# Changing a minibinder against an ArsR family regulator

The target was an ArsR family transcriptional regulator from Bacillota, possibly one domain of it, and the starting design was a 91-residue minibinder.

Target sequence: MLDTNHETCCNVVHEDAVNDCVEQLSDSVVERLSETFKVLADPTRIRILYNLSKRELCVCDLAEILGMTQSAVSHQLRYLKALRLVKSRREGNTVYYRHDDAHTMGLLQMAIDHATHIGAERGNIE

Starting binder: SFQPLYFTNEEAKAKMAELIEQLRASTDPDEAERLADDIFGLAFVLYERETDSDKKARIGELLDQADALQHQQDYSGAADVFEQILAVARQ

The predicted pose of the binder on its target:
Amino acid sequence: MLDTNHETCCNVVHEDAVNDCVEQLSDSVVERLSETFKVLADPTRIRILYNLSKRELCVCDLAEILGMTQSAVSHQLRYLKALRLVKSRREGNTVYYRHDDAHTMGLLQMAIDHATHIGAERGNIE
Amino acid sequence: SFQPLYFTNEEAKAKMAELIEQLRASTDPDEAERLADDIFGLAFVLYERETDSDKKARIGELLDQADALQHQQDYSGAADVFEQILAVARQ
Repeated sequence: MLDTNHETCCNVVHEDAVNDCVEQLSDSVVERLSETFKVLADPTRIRILYNLSKRELCVCDLAEILGMTQSAVSHQLRYLKALRLVKSRREGNTVYYRHDDAHTMGLLQMAIDHATHIGAERGNIE
Repeated sequence: SFQPLYFTNEEAKAKMAELIEQLRASTDPDEAERLADDIFGLAFVLYERETDSDKKARIGELLDQADALQHQQDYSGAADVFEQILAVARQ
């Protein structure tokens, strides 16, 4: 087995590489990012946010679309609203929800595009 | 300013106590709804992070009760339930 990448070192710290990476995220920023991704990592929340990216929906319609109870869907929507990822409005006796965070929705859409292999199907991306 | 995800468990518990007092003192329904939503978010973060199955189940039941009371605009009742959630979370 040949390893042509070790002309200068093996098992040593490379000062030029370390110096190129001097700027670091703070611990608090890393924790906030981790919590954001945990919200997006839930299959139910993915499905809710995906459907709300298409249009405004009430709890009854979301429950029907997802094959879930209204209580379970309502629970998640209240959480997402408290996190300011969705908004609600009342029209008569019905509460409608819509997405409310373009950055998080953008992250979700990029992940969807990747998972459906759209980037891979378009060949070699430079 | 206020993102429940960015609170540690201890910060969330302390913030819940503070906001519950404000909720009980509120006479403006729009303010009460905003306070209740913020408290609900903190409680939900504690629920999602809870690893003890009995505590998690109890907090979940109380979240359902708080949601129902908020839907009825019974913010005094919701405050009572939020205090129960906080008590369970502190055990």

Every structure and outcome here was computed, and no binding was measured.

The binder's N-terminal loop lay against target R32, E35, V39 and L83. Its second and third helices met the target helix carrying H75, R78 and Y79, against which binder F40 and F44 packed. Binder D37, D38, E48 and D67 formed salt bridges with target arginine and lysine side chains.

Each mutant was made from, and compared with, the best design so far, called the parent sequence.

## L5H and Q70L

Together, L5H and Q70L gave a predicted gain and became part of the parent sequence. In the binder's loop, H5 packed against target E35, V39 and L83, as leucine had. In helix 3, L70 exchanged a hydrogen bond to target R78 for packing, plausible because arginine has a long hydrocarbon stem. Binder F40 also reached target H75, and binder D64 bonded to target S71. Neither change was tested alone.

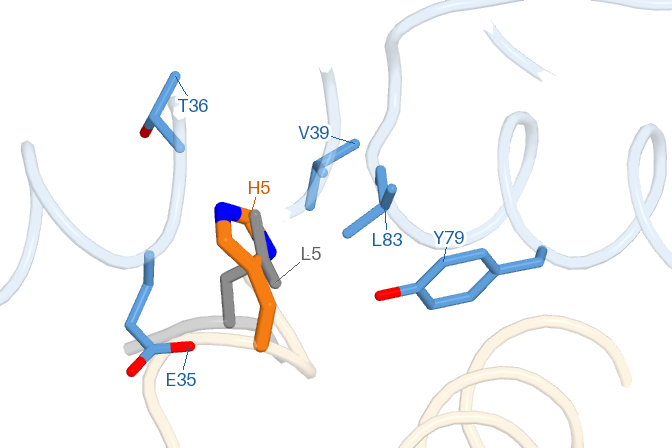
L5H near target E35, V39 and L83, with the old side chain gray, the new one orange and target residues blue. These views use one predicted model apiece and draw its polar contacts as dashes; the text counts only contacts that most of the models share.

## F40Y, G41I and D67H

The combination of F40Y, G41I and D67H was expected to hurt. In helix 2, Y40 traded target H75 for Y79, while I41 pressed against target Y79, A82 and L83, where glycine had made little contact. H67 packed on target R78 without aspartate's salt bridge. The binder shifted and its loop lost contacts, perhaps because of the bulk added at position 41.

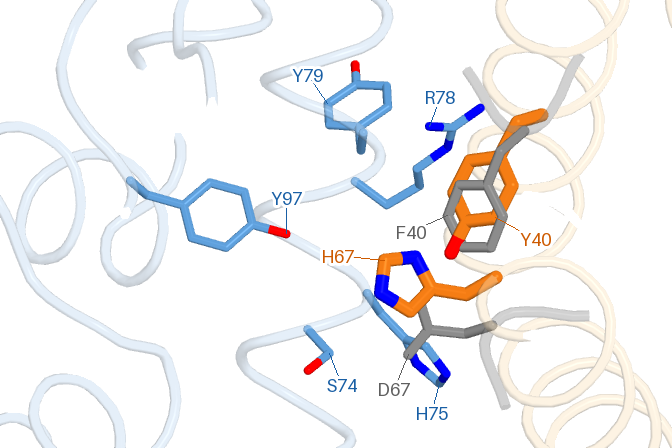
D67H and F40Y beside target S74, H75, R78 and Y79.

## H71F

H71F left predicted binding about the same and was not kept. The helix 3 histidine had only grazed the target, whereas F71 packed on target V95 and made a backbone hydrogen bond to target R90. Losses elsewhere, including the salt bridge from binder E48 to target R45, may have offset this.

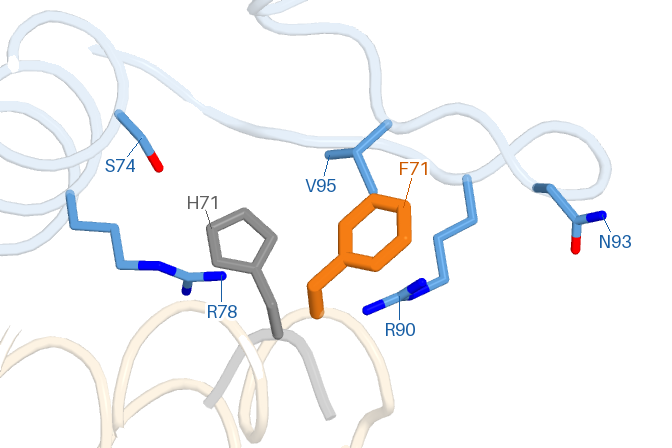
H71F near target R90 and V95.

## D37Q, G41Y and H71Q

A large predicted loss followed D37Q, G41Y and H71Q. The mutant could not be placed reliably, so its contacts were unknown. Binder D37 had paired with target R78 and K81, and glutamine lacks the charge to do so. Tyrosine at position 41 may also have crowded the interface, while H71 had had little contact to lose.

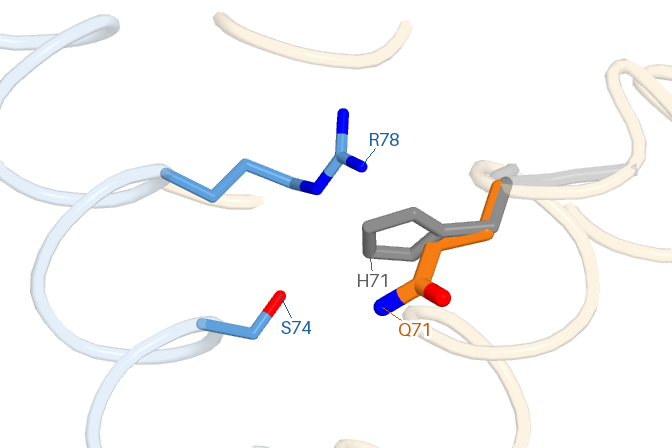
H71Q near target S74 and R78, with the mutant laid onto the parent's pose.

## D67S

On its own, D67S was predicted to diminish binding. Serine preserved the hydrogen bond to target S74 but gave up the salt bridge with target R78 and the packing on target H75. A small polar group was apparently no substitute for the carboxylate.

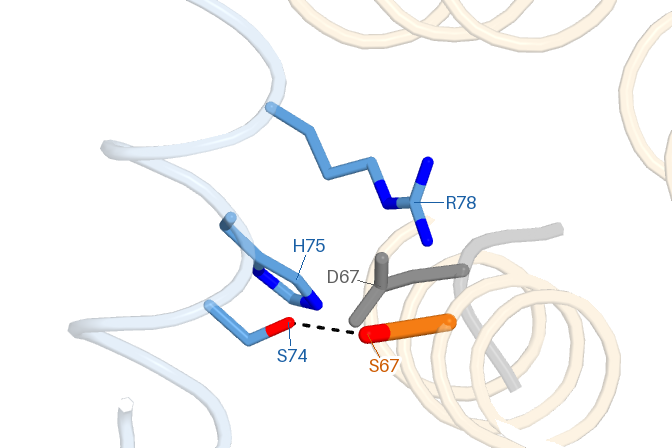
D67S beside target S74, H75 and R78.

## Y6F, D37Q and D64W

Y6F, D37Q and D64W were expected to hurt greatly, and no dependable pose emerged. Each removed polar chemistry from the binder: the Y6 hydroxyl bonded to target T36, the D37 charge facing target R78 and K81, and the D64 carboxylate bonded to target S71 and H75. D37Q had now appeared in both mutants with large predicted losses, but never by itself.

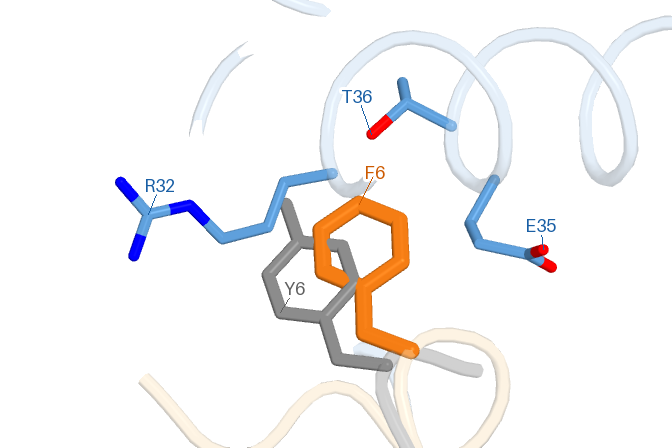
Y6F near target R32, E35 and T36, with the mutant laid onto the parent's pose.

## E33L, F40L and F44L

Introducing E33L, F40L and F44L into helix 2 brought a large predicted loss and left the binder's placement uncertain. Binder E33 had formed salt bridges with target R78 and K81, while the phenylalanines had together covered target H75, R78 and Y79. Leucine offers neither a charge nor a broad, flat face, and either shortfall could have mattered.

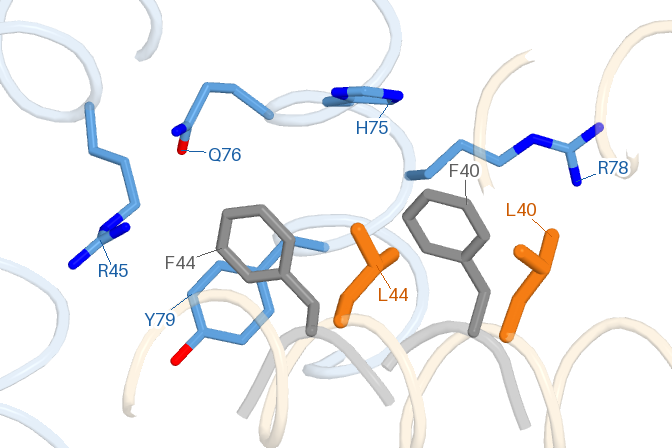
F44L and F40L near target H75, R78 and Y79.

## E48F and R49F

The pair E48F and R49F was predicted to diminish binding sharply, with no credible pose. Binder E48 had paired with target R45, despite lying near the like-charged target D42, and binder R49 had just brushed target E35. Nonpolar rings probably suited this charged patch poorly.

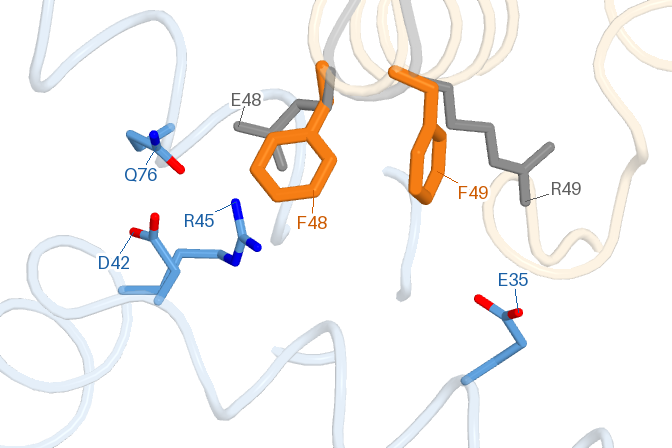
E48F and R49F near target E35, D42 and R45.

## Q73K

Q73K produced a predicted loss. The binder's loop glutamine had lain at the edge of target R90, and lysine found no lasting contact. Repulsion between the positive charges is a plausible cause.

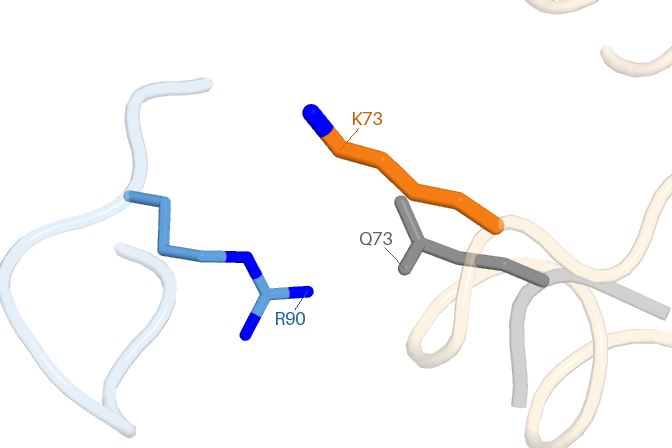
Q73K near target R90.

## D67W

D67W was expected to hurt substantially. Tryptophan packed against target S74 and R78, but the hydrogen bond, the salt bridge and the contact with target H75 disappeared. As with serine, the missing charge probably mattered, and losing the bond to S74 as well may explain the steeper drop.

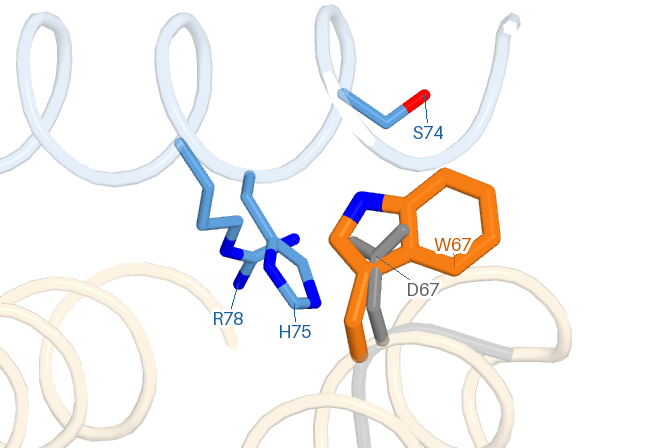
D67W beside target S74, H75 and R78.

## F44Y

Adding a hydroxyl through F44Y led to a predicted loss. The ring still packed on target H75 and Y79 and gained a hydrogen bond to target Q76, so the contacts did not explain the result. An extra hydrogen bond does not guarantee a better design.

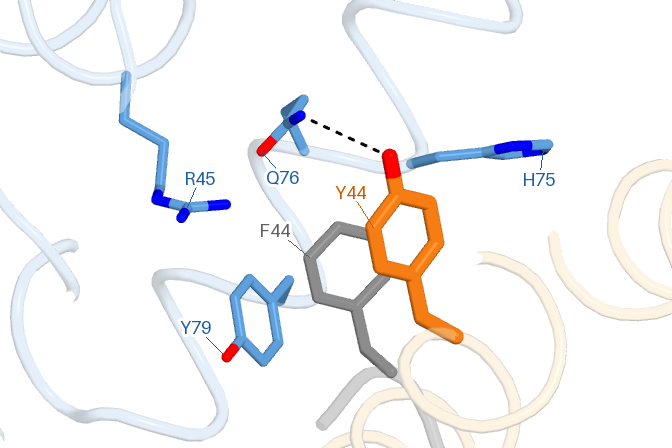
F44Y among target H75, Q76 and Y79.

## Q3H

Q3H, in the N-terminal loop, was predicted to diminish binding. Both glutamine and histidine made only glancing contact with target L83, leaving no visible reason.

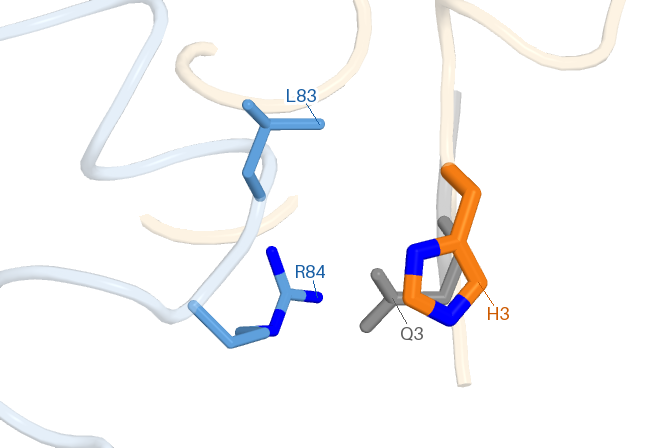
Q3H near target L83 and R84.

## E48R and L63M

E48R with L63M was expected to hurt. The reversed charge at binder position 48 abandoned target R45, instead pairing with target E35 and packing on target K38. In helix 3, M63 lost leucine's faint contact with target H75. The new salt bridge may not have compensated for the old one and for other losses, such as binder V45 leaving target Y79.

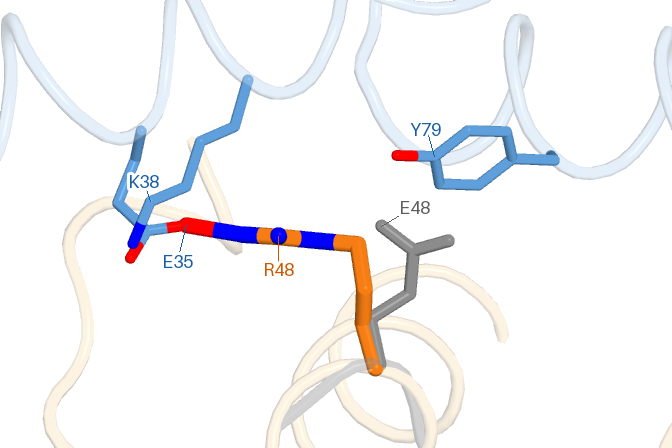
E48R near target E35, K38 and Y79, with the old binder laid onto the new pose.

## Q3E and H5L

Q3E and H5L made little predicted difference, and the parent sequence stayed. Binder position 3 remained peripheral, now near target R32, and the restored leucine packed on the same target residues as H5. This hinted, without proving it, that Q70L had supplied the earlier gain.

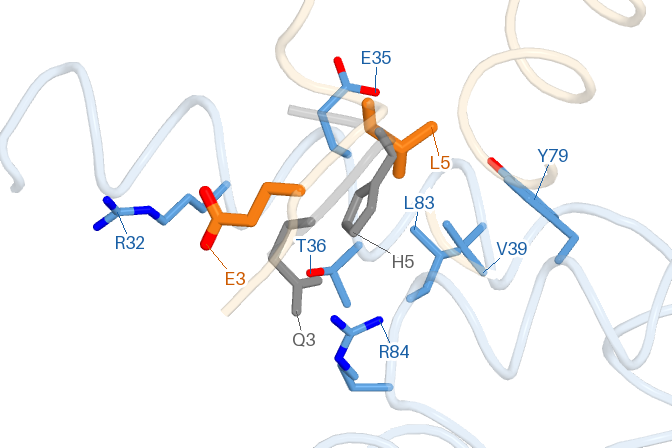
H5L and Q3E near target R32, E35, V39 and L83.

## L70F

L70F caused a large predicted loss. Phenylalanine scarcely reached target R78, where leucine had packed. Binder E33, F40 and D67 also lost contacts with target R78, H75 and S74, respectively, suggesting that the ring disturbed the surrounding fit.

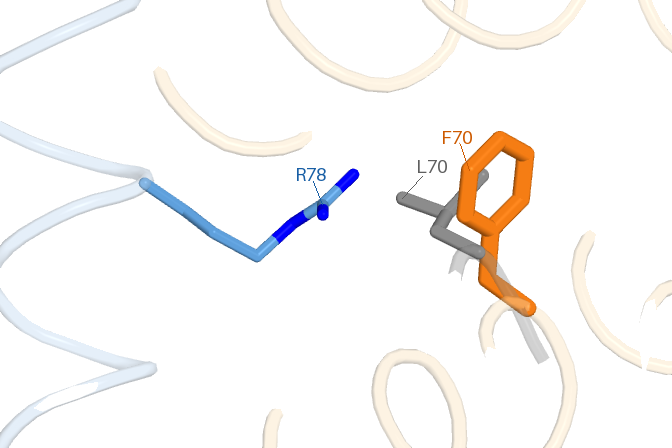
L70F beside target R78.

## F40W

F40W was predicted to boost binding and entered the parent sequence. Tryptophan retained the packing on target H75 and R78, extended it to target Y79, and hydrogen-bonded to the backbone of target H75. Its larger ring system and NH donor seemed well matched to this site.

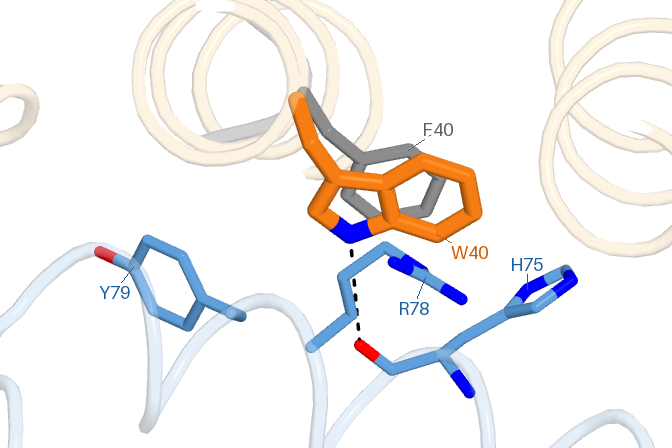
F40W against target H75, R78 and Y79.

## G60W, H71F and Q73E

G60W, H71F and Q73E were together expected to help, and all were carried forward. In helix 3, W60 packed on target A72 and H75, a surface glycine had hardly reached. F71 kept the backbone bond to target R90 that H71 made in this parent and added packing on target V95. E73 turned packing on target R90 into a salt bridge, although binder E33 lost its bridge to target R78. H71F alone had been neutral in an earlier parent, which pointed toward the other changes without isolating either.

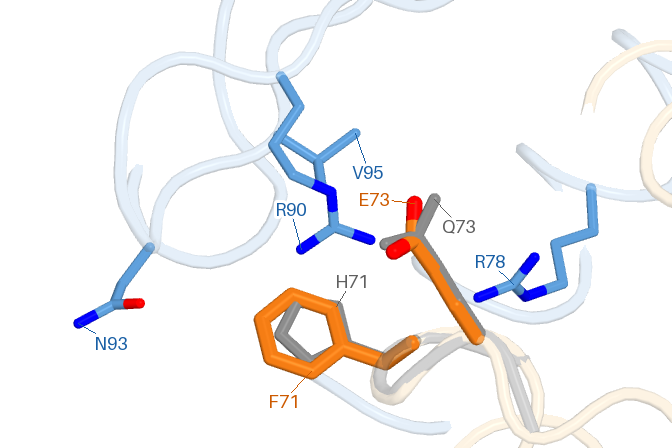
H71F and Q73E near target R90 and V95.

## F2I and Y6L

With F2I and Y6L, predicted binding was essentially unchanged, and neither was kept. Binder position 2 stayed on the fringe near target A82, and L6 packed on target R32 and E35 as tyrosine had. These loop positions apparently did not need rings.

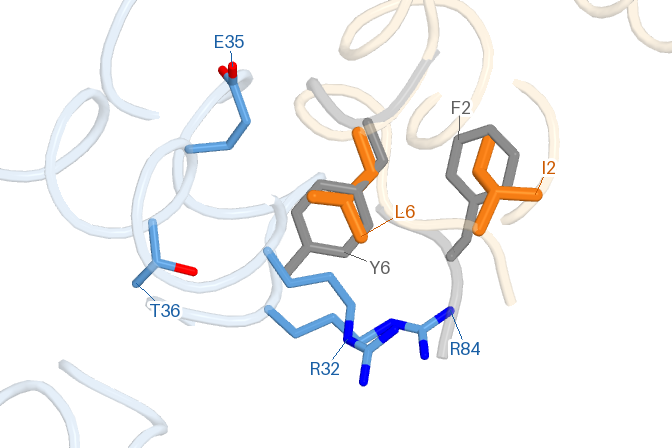
Y6L and F2I near target R32, E35 and R84.

## The resulting design

The best design carried L5H, F40W, G60W, Q70L, H71F and Q73E. It showed a large predicted gain over the start, with a confidently modelled interface.

Its sequence: SFQPHYFTNEEAKAKMAELIEQLRASTDPDEAERLADDIWGLAFVLYERETDSDKKARIWELLDQADALLFQEDYSGAADVFEQILAVARQ

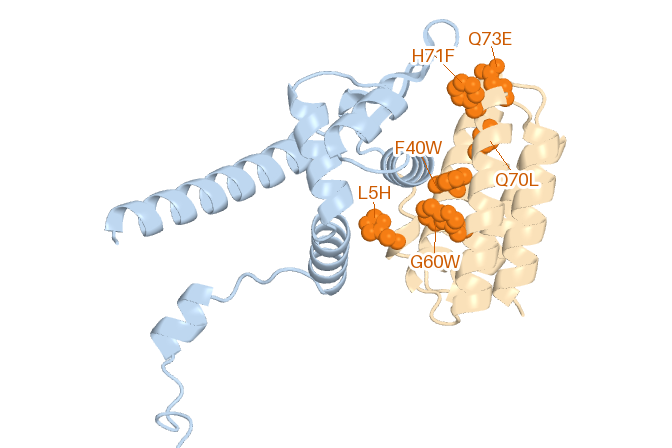
The whole final complex, with the target pale blue, the binder pale orange and side chains that differ from the start as orange spheres.

## What this target wants from a binder

The predictions favored aromatic packing on target H75, R78 and Y79, with tryptophan at binder position 40 and phenylalanine at 44. They also favored aspartate at binder 67 and leucine at 70, both against target R78.

Around this core, the preferred design set acids against the target's basic residues: binder E33 and D37 at K81, D38 at R84, E48 at R45 and E73 at R90. Binder D64 bonded to target S71 and H75, while binder W60 and F71 extended the packing. These positions were changed only in groups or not at all, or were neutral alone, or (at 73) were tested alone only with another residue, so their individual value is less certain.

The predictions argued against removing the charge at binder 67 and against tyrosine at 44, phenylalanine at 70, lysine at 73 and histidine at 3. Bulky residues at 41 and replacements of D37 or E48 also fared poorly, though always alongside other changes. The N-terminal loop otherwise tolerated substitutions with little predicted effect.